Design review of a nanobody against a yeast Cx9C protein

This site asks a binder to cover greasy helical surfaces while accommodating the acidic and basic side chains scattered among them. The target is an IMS import disulfide relay-system CHCH-CHCH-like Cx9C domain-containing protein from Saccharomycetales. All structures and outcomes here are computed, and none is backed by experiment.

Target sequence: MDQTKPGFLDQFLLEDISRHCPHQFLSFHQCMTLPQPDPNQCFQQQVDLTKCIKTSVPSFAKIQNECFGKMQAYEACLKMNKSNTKSCSHELQNLRNCAFGTIDK

Starting nanobody: EVQLLESGGGEVQPGGSLRLSCAASGFTIRGAVSSWYRQAPGKQREWVSVIFSDGRPEYAESVKGRFTISRDNAKNTLYLQMSSLRAEDTAVYYCAKTLFINFQFVYYWGQGTLVTVKP

Predicted starting complex, target first:
């Protein structure tokens, strides 16, 4: 849907991730951007990056603490609607509103 | 629509220099992470360099000291200055941009520009 139009929140989060988790970010993205016959070959790098984001990225820590339920709802919706992420626009907007309010403090 | 277009490739003798460009259009991305990759004939695509949103560069060991990544935010353009070129640098070079949109990583690739190092 709007994967090509990042808002201020998206850009802020990417910057914060790349600042606090530069090695995990680079390792995962090098793996994901190389031709791979098995999409699960980057699973460990994904796990390592996710752990770093949750523990070392301040903006994400705030979102995790204040918006956990909305995060879970969005992720569950995406899992159920793998080929049609547009159907999760409500859950996404709820999460974005919470996350933006958390960061704007 | 997001588009990345590489240019600046060509033939060069060993020890020569080239400057590759990657012009971005269709959006302006604050904090985007920009990268160069290359793929030699019959080989897997390999990472060459990255420039993070704060301007900090990193390089593959095989190109350290010979290649320099940079960007011009006013022109929305990424550069790779290649010096002391060797035969093993012959490849199609691709730029890539990485975004984080709606809590997901999104990748964009250019079409590639060929660099040939010939004696």
């Amino acid at each position: 849907m709007d994967q090509t139009k990042p808002g201020f929140l998206d850009q802020f989060l990417l910057e914060d991730i790349s600042r606090h988790c530069p090695h995990q970010f680079l390792s995962f993205h090098q793996c994901m951007t190389l031709p791979q016959p098995d999409p699960n070959q980057c699973f460990q790098q994904q796990v390592d990056l996710t752990k770093c984001i949750k523990t070392s990225v301040p903006s994400f820590a705030k979102i995790q603490n204040e918006c956990f339920g909305k995060m879970q709802a969005y992720e569950a919706c995406l899992k159920m609607n793998k080929s049609n992420t547009k159907s999760c626009s409500h859950e996404l907007q709820n999460l974005r509103n919470c996350a933006f309010g958390t960061i704007d403090k | 629509e997001v588009q990345l277009l590489e240019s600046g490739g060509g033939e060069v003798q060993p020890g020569g220099s080239l400057r590759l460009s990657c012009a971005a259009s269709g959006f302006t991305i604050r904090g985007a992470v920009s990268s160069w990759y290359r793929q030699a004939p019959g080989k897997q695509r390999e990472w060459v360099s990255v420039i993070f949103s704060d301007g900090r560069p990193e390089y593959a060991e095989s190109v350290k000291g010979r290649f320099t990544i940079s960007r011009d935010n006013a022109k929305n353009t990424l550069y790779l200055q290649m010096s002391s070129l060797r035969a093993e640098d012959t490849a199609v070079y691709y730029c890539a941009k990485t975004l984080f949109i709606n809590f997901q990583f999104v990748y964009y690739w250019g079409q590639g520009t060929l660099v040939t190092v010939k004696p």

Numbering is sequential along each chain, with no antibody scheme. Mutations are always in the binder, and the residues they contact are the target's. Each round is compared with the baseline, the best design so far.

Round 1 tries Phe103Tyr in CDR3, where the phenylalanine rests against target Leu13, Phe60 and Leu95. Predicted affinity falls. The variant cannot be placed reliably, so its contacts offer no explanation, though a hydroxyl may be costly to bury among such nonpolar neighbors.

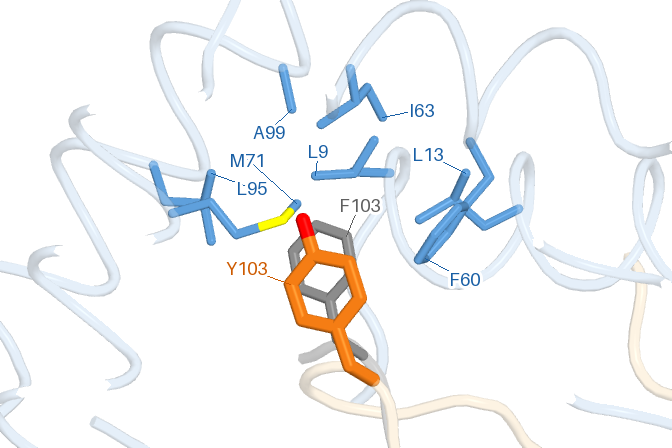
Phe103Tyr, with the old side chain gray, the new one orange, and target residues including Leu13, Phe60 and Leu95 blue. The close-ups each come from a single predicted structure, whose polar contacts are dashed; the text counts only contacts that most of the models share.

Round 2, Arg30Tyr, replaces a CDR1 arginine that forms a salt bridge with target Glu15. Predicted affinity holds steady, and the baseline stays. The tyrosine only grazes Gln11, which suggests that the bridge contributes little.

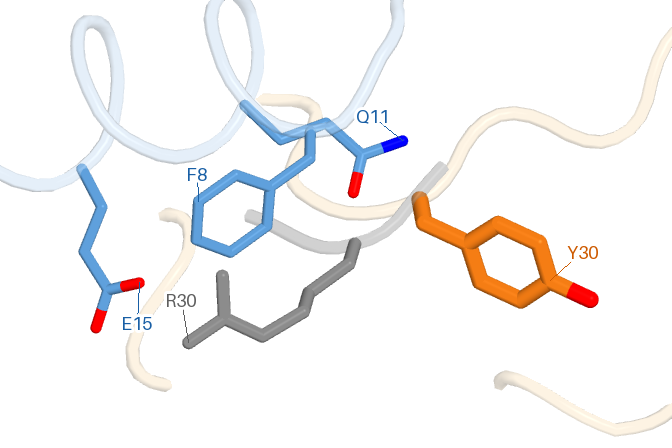
Arg30Tyr with target Phe8, Gln11 and Glu15.

In round 3, Ile101Lys alters a CDR3 residue lying along target Gln3, Thr4 and Pro6. The prediction is about the same, and isoleucine remains. Lysine barely reaches Asp10, while binder Arg56 gains a hydrogen bond to the backbone of target Ser18.

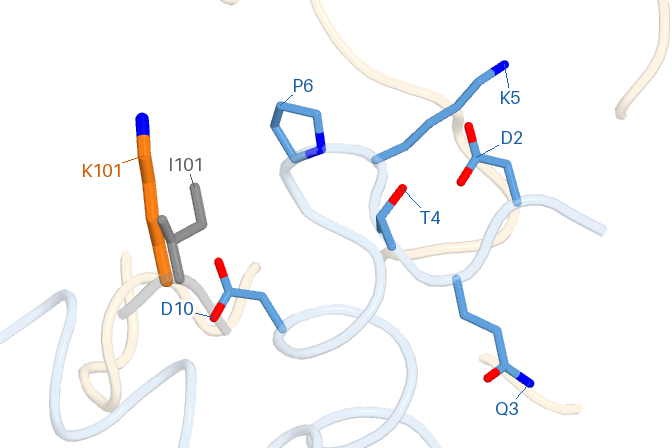
Ile101Lys with target Gln3, Thr4, Pro6 and Asp10.

Round 4 makes Phe52Trp in CDR2, where the old ring touches target Phe25. Predicted affinity rises, and the mutation enters the baseline. Tryptophan keeps Phe25 and adds Ser18, Pro22 and Leu26, so its larger ring probably helps by covering more helical surface.

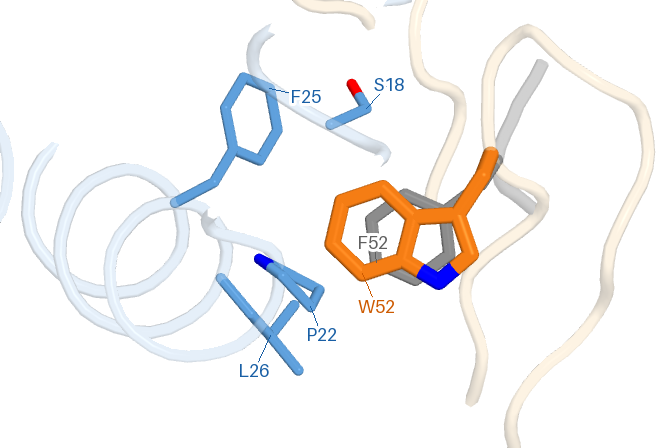
Phe52Trp with target Ser18, Pro22, Phe25 and Leu26.

Round 5 repeats Ile101Lys on this baseline, where isoleucine contacts target Thr4 and Pro6. There is no clear predicted change, and it is not kept. Lysine again skims Asp10, apparently without forming a useful charge pair, and binder Phe103 loses target Phe60.

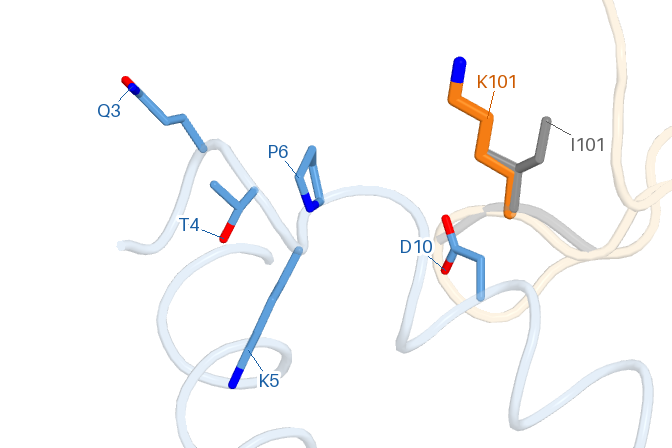
Ile101Lys with target Thr4, Pro6 and Asp10.

Round 6 combines Glu58Phe + Ile101Thr + Gln104Leu. Glu58 in CDR2 brushes target Leu26, while in CDR3 Ile101 meets Thr4 and Pro6 and Gln104 just reaches Leu78. The set is expected to hurt and is dropped. Phe58 finds no stable partner, Thr101 hydrogen-bonds to Asp10, and Leu104 only grazes Ser83 and Thr85. The added hydrophobic groups seem to bury little, but no single mutation can be blamed.

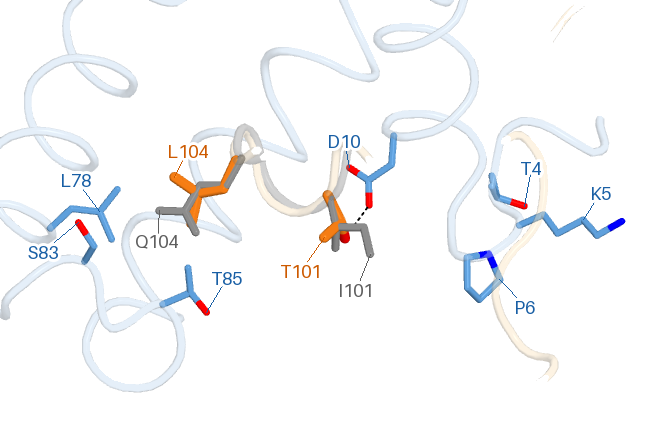
Ile101Thr + Gln104Leu with target Pro6, Asp10, Leu78, Ser83 and Thr85.

Round 7 tries Ile101Arg at the same contact with target Thr4 and Pro6. Predicted affinity is essentially unchanged, as is the baseline. Arginine, like lysine, makes only glancing contact with Asp10, so positive charge here appears to bring no net benefit.

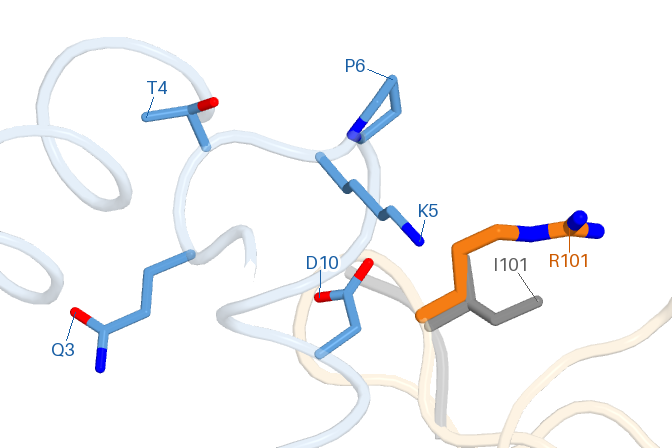
Ile101Arg with target Thr4, Pro6 and Asp10.

In round 8, Thr28Asn changes a CDR1 residue that lightly touches target Gln11. The result is neutral in prediction and is not carried forward. Asparagine has no lasting contact, as befits a peripheral position.

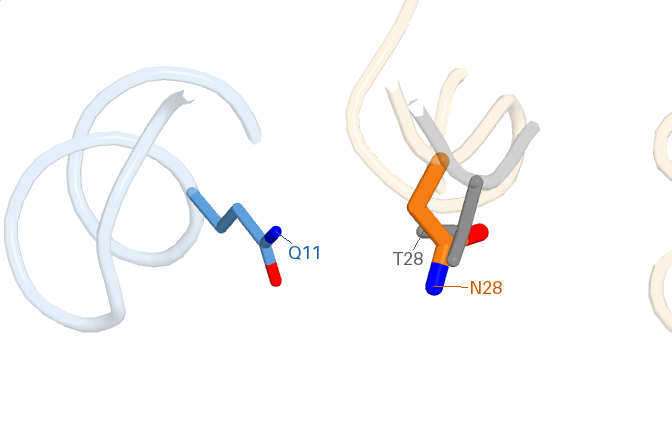
Thr28Asn with target Gln11.

Round 9, Tyr107Phe, removes the hydroxyl from a CDR3 ring set against target Phe28, His29 and Met32. It brings a predicted gain and joins the baseline. The ring keeps the same partners, and binder framework Trp109 now reaches Met32. The contacts explain little, but a ring without a hydroxyl may shed water more cheaply.

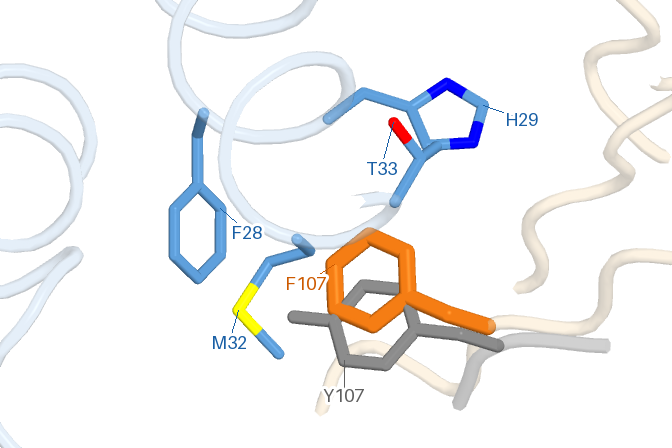
Tyr107Phe with target Phe28, His29, Met32 and Thr33.

Round 10 tests Ala32Trp + Trp52Ile + Asp54Lys across CDR1 and CDR2. Ala32 skims target Leu14, Trp52 covers Ser18, Pro22, Phe25 and Leu26, and Asp54 brushes Glu15 and Arg19. Predicted affinity stays level, and the baseline stands. Trp32 settles against Leu14 as binder Val33 leaves it, Ile52 retains only Pro22 and Phe25, and Lys54 has no steady partner. Gains and losses may cancel.

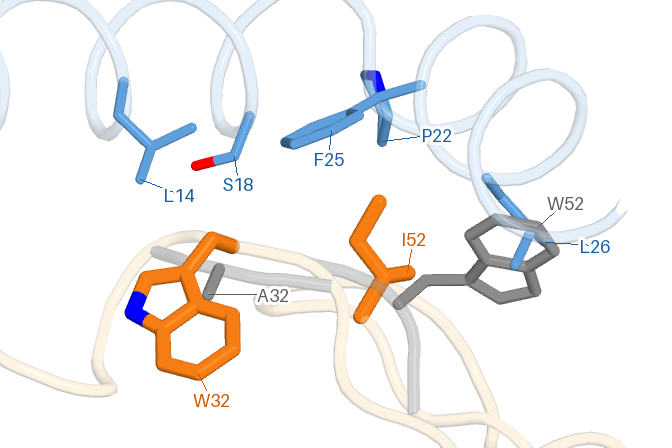
Ala32Trp + Trp52Ile, with the old binder laid onto the new pose, beside target Leu14, Ser18, Pro22, Phe25 and Leu26.

Round 11 makes Val33Ile + Ser53Thr + Asn102Asp, one in each CDR. Val33 contacts target Leu14 and Phe25, and Ser53 grazes Glu15. Asn102 touches Leu92 and hydrogen-bonds to Arg96, with a backbone hydrogen bond to Asp10. Predicted affinity increases greatly, and all three are carried forward. Ile33 keeps valine's partners, Thr53 meets Leu14, and binder Phe103 gains Leu9 and Ile63. Asp102 forms a salt bridge with Arg96 and adds a backbone hydrogen bond to Tyr74, although it sits near the similarly charged Asp10. Both the charge pair and closer packing could contribute, and this round cannot separate them.

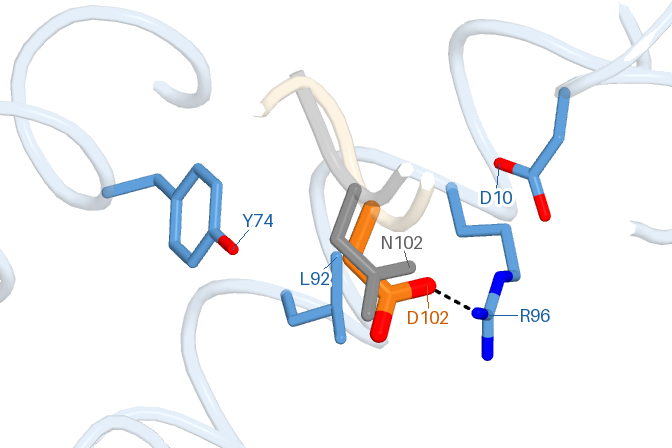
Asn102Asp with target Asp10, Tyr74, Leu92 and Arg96.

In round 12, Thr98Met lengthens a CDR3 side chain that rests on target Phe25. A large predicted loss follows. Methionine adds Phe28 and His29, but binder Tyr37 loses its hydrogen bond to His29 and binder Trp52 parts from Leu26. The extra bulk probably disturbs neighboring contacts.

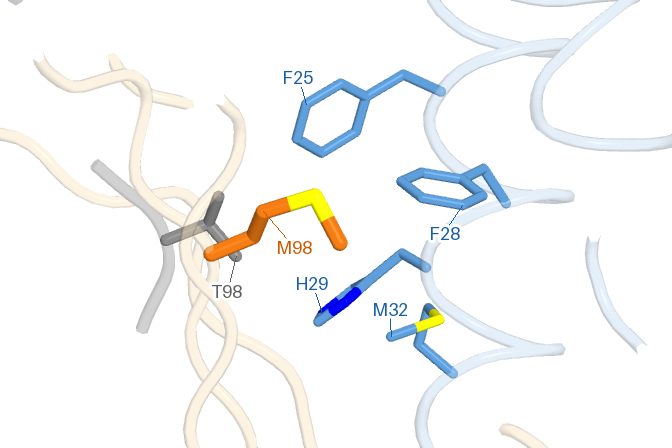
Thr98Met with target Phe25, Phe28, His29 and Met32.

Round 13 combines Thr53Ser + Ile101Asp + Phe103Leu. Thr53 touches target Leu14, Ile101 meets Thr4 and Pro6, and Phe103 sits among Leu9, Leu13, Phe60, Ile63, Met71, Tyr74 and Leu95. Predicted affinity decreases. Ser53 shifts to Glu15 and hydrogen-bonds to Ser18, Asp101 lies near the negative Asp10, and Leu103 contacts Leu9, Leu92 and Leu95, with a backbone hydrogen bond to Asp10. Repulsion and an underfilled pocket are both plausible causes, though neither is isolated.

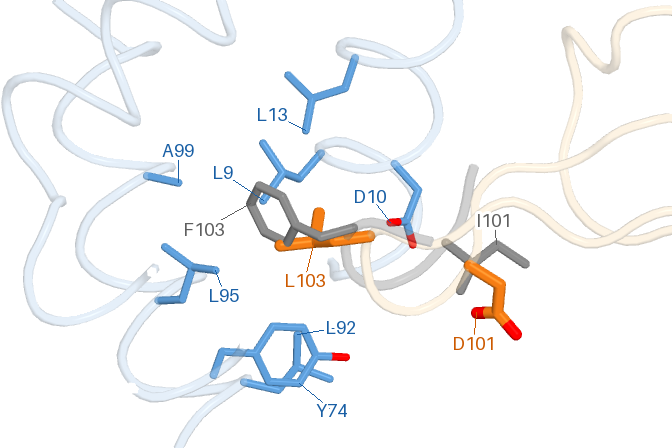
Ile101Asp + Phe103Leu with target Leu9, Asp10, Leu13, Tyr74, Leu92 and Leu95.

Round 14, Phe105Asn, replaces a CDR3 ring surrounded by target Ile17, Phe25, Leu49 and Ile53. Predicted affinity falls sharply. Asparagine merely brushes Phe25 and Phe28, and is probably too small and polar for this hydrophobic patch.

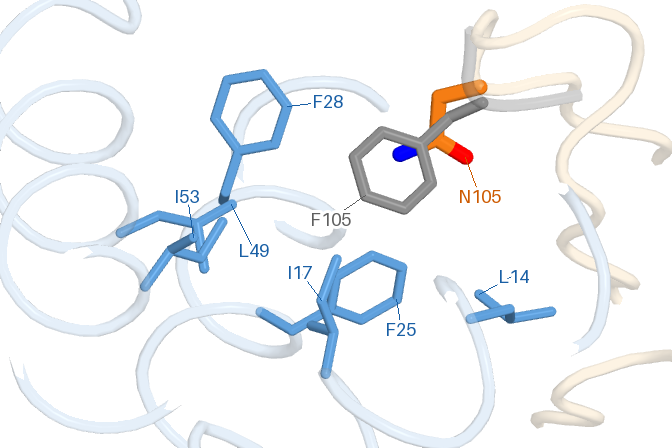
Phe105Asn with target Ile17, Phe25, Phe28, Leu49 and Ile53.

Round 15 tries Tyr108Gly in CDR3, where tyrosine makes faint contact with target Thr4. The mutation is expected to hurt. Glycine has no stable partner, but losing so light a contact hardly explains the result. A more flexible loop may be responsible.

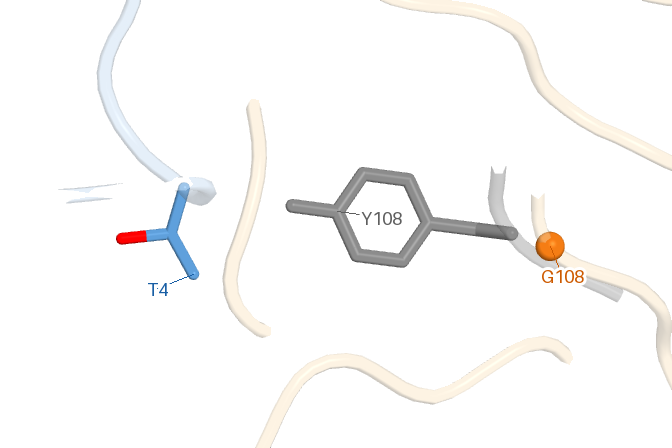
Tyr108Gly with target Thr4.

In round 16, Ile33Thr changes the CDR1 residue lying against target Leu14 and Phe25. The predicted loss is large. Threonine keeps Phe25 but gives up Leu14, which the similarly sized valine can reach, so nonpolar character seems to matter here.

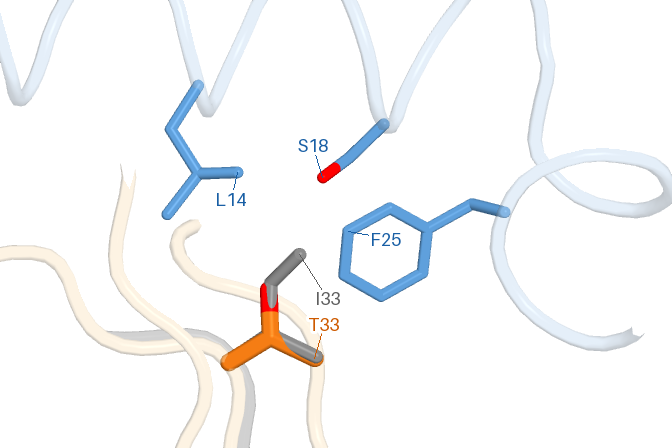
Ile33Thr with target Leu14, Ser18 and Phe25.

Round 17 makes Phe105Val at the ring contacting target Ile17, Phe25, Leu49 and Ile53. Predicted affinity decreases steeply. Valine only skims Phe25 and His29. Taken with asparagine, this suggests that the position needs reach and bulk, and that being hydrophobic is not enough.

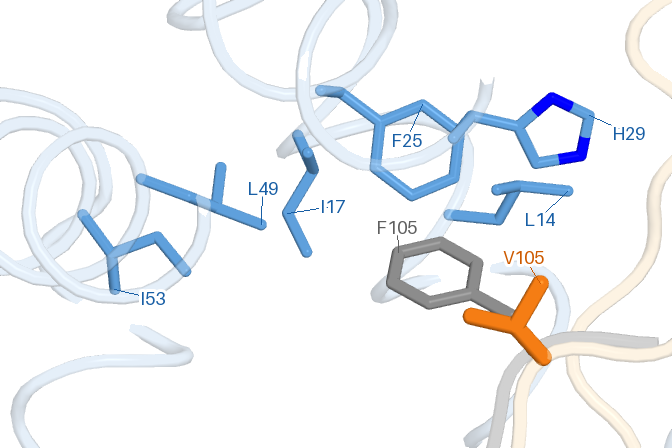
Phe105Val with target Ile17, Phe25, His29, Leu49 and Ile53.

Round 18 tests Ile33Met, again at the contact with target Leu14 and Phe25. It is expected to hurt badly. Methionine touches Phe25 and His29 but, like threonine, misses Leu14, and binder Trp52 loses Ser18. A branched, nonpolar shape appears to fit this spot better.

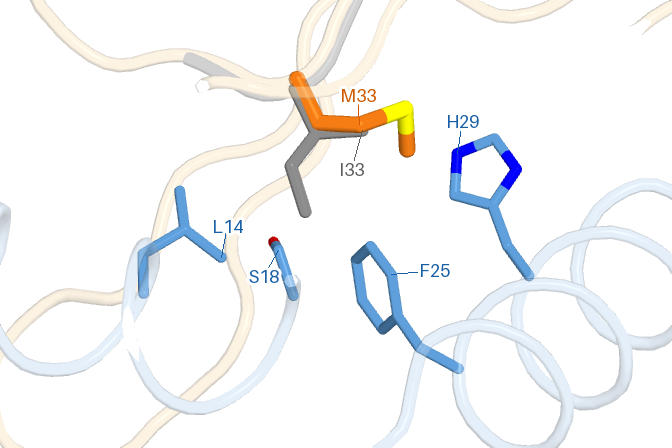
Ile33Met with target Leu14, Ser18, Phe25 and His29.

The best design is the baseline from round 11, carrying Val33Ile + Phe52Trp + Ser53Thr + Asn102Asp + Tyr107Phe. Its predicted affinity is far above that of the start, and its interface is modelled with confidence.

Final sequence: EVQLLESGGGEVQPGGSLRLSCAASGFTIRGAISSWYRQAPGKQREWVSVIWTDGRPEYAESVKGRFTISRDNAKNTLYLQMSSLRAEDTAVYYCAKTLFIDFQFVFYWGQGTLVTVKP

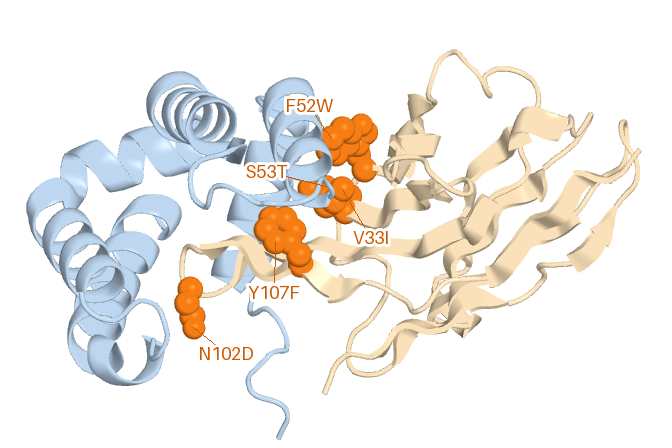
The whole final complex, with the target pale blue, the binder pale orange, and side chains that differ from the start as orange spheres.

The predictions favor a binder whose CDR3 lays aromatic rings into the target's hydrophobic surface. Binder Phe103 fills the pocket around target Leu13, Phe60 and Leu95, binder Phe105 spans Ile17, Phe25, Leu49 and Ile53, and binder Phe107 covers Phe25, Phe28 and His29. Binder Phe100 and framework residues such as Tyr37, Trp47 and Trp109 also form part of the interface, though they are untested. Outside CDR3, the favored side chains are a broad tryptophan at 52 and a branched hydrophobe at 33 that reaches both target Leu14 and Phe25. Binder Asp102, facing target Arg96, is supported only in company with binder Ile33 and Thr53.

The predictions argue against adding a hydroxyl to the rings at binder positions 103 or 107, shrinking 105, or placing methionine at 98, glycine at 108, or threonine or methionine at 33. Positive charge at 101 and the mutations tried at 28 and 30 bring no predicted benefit.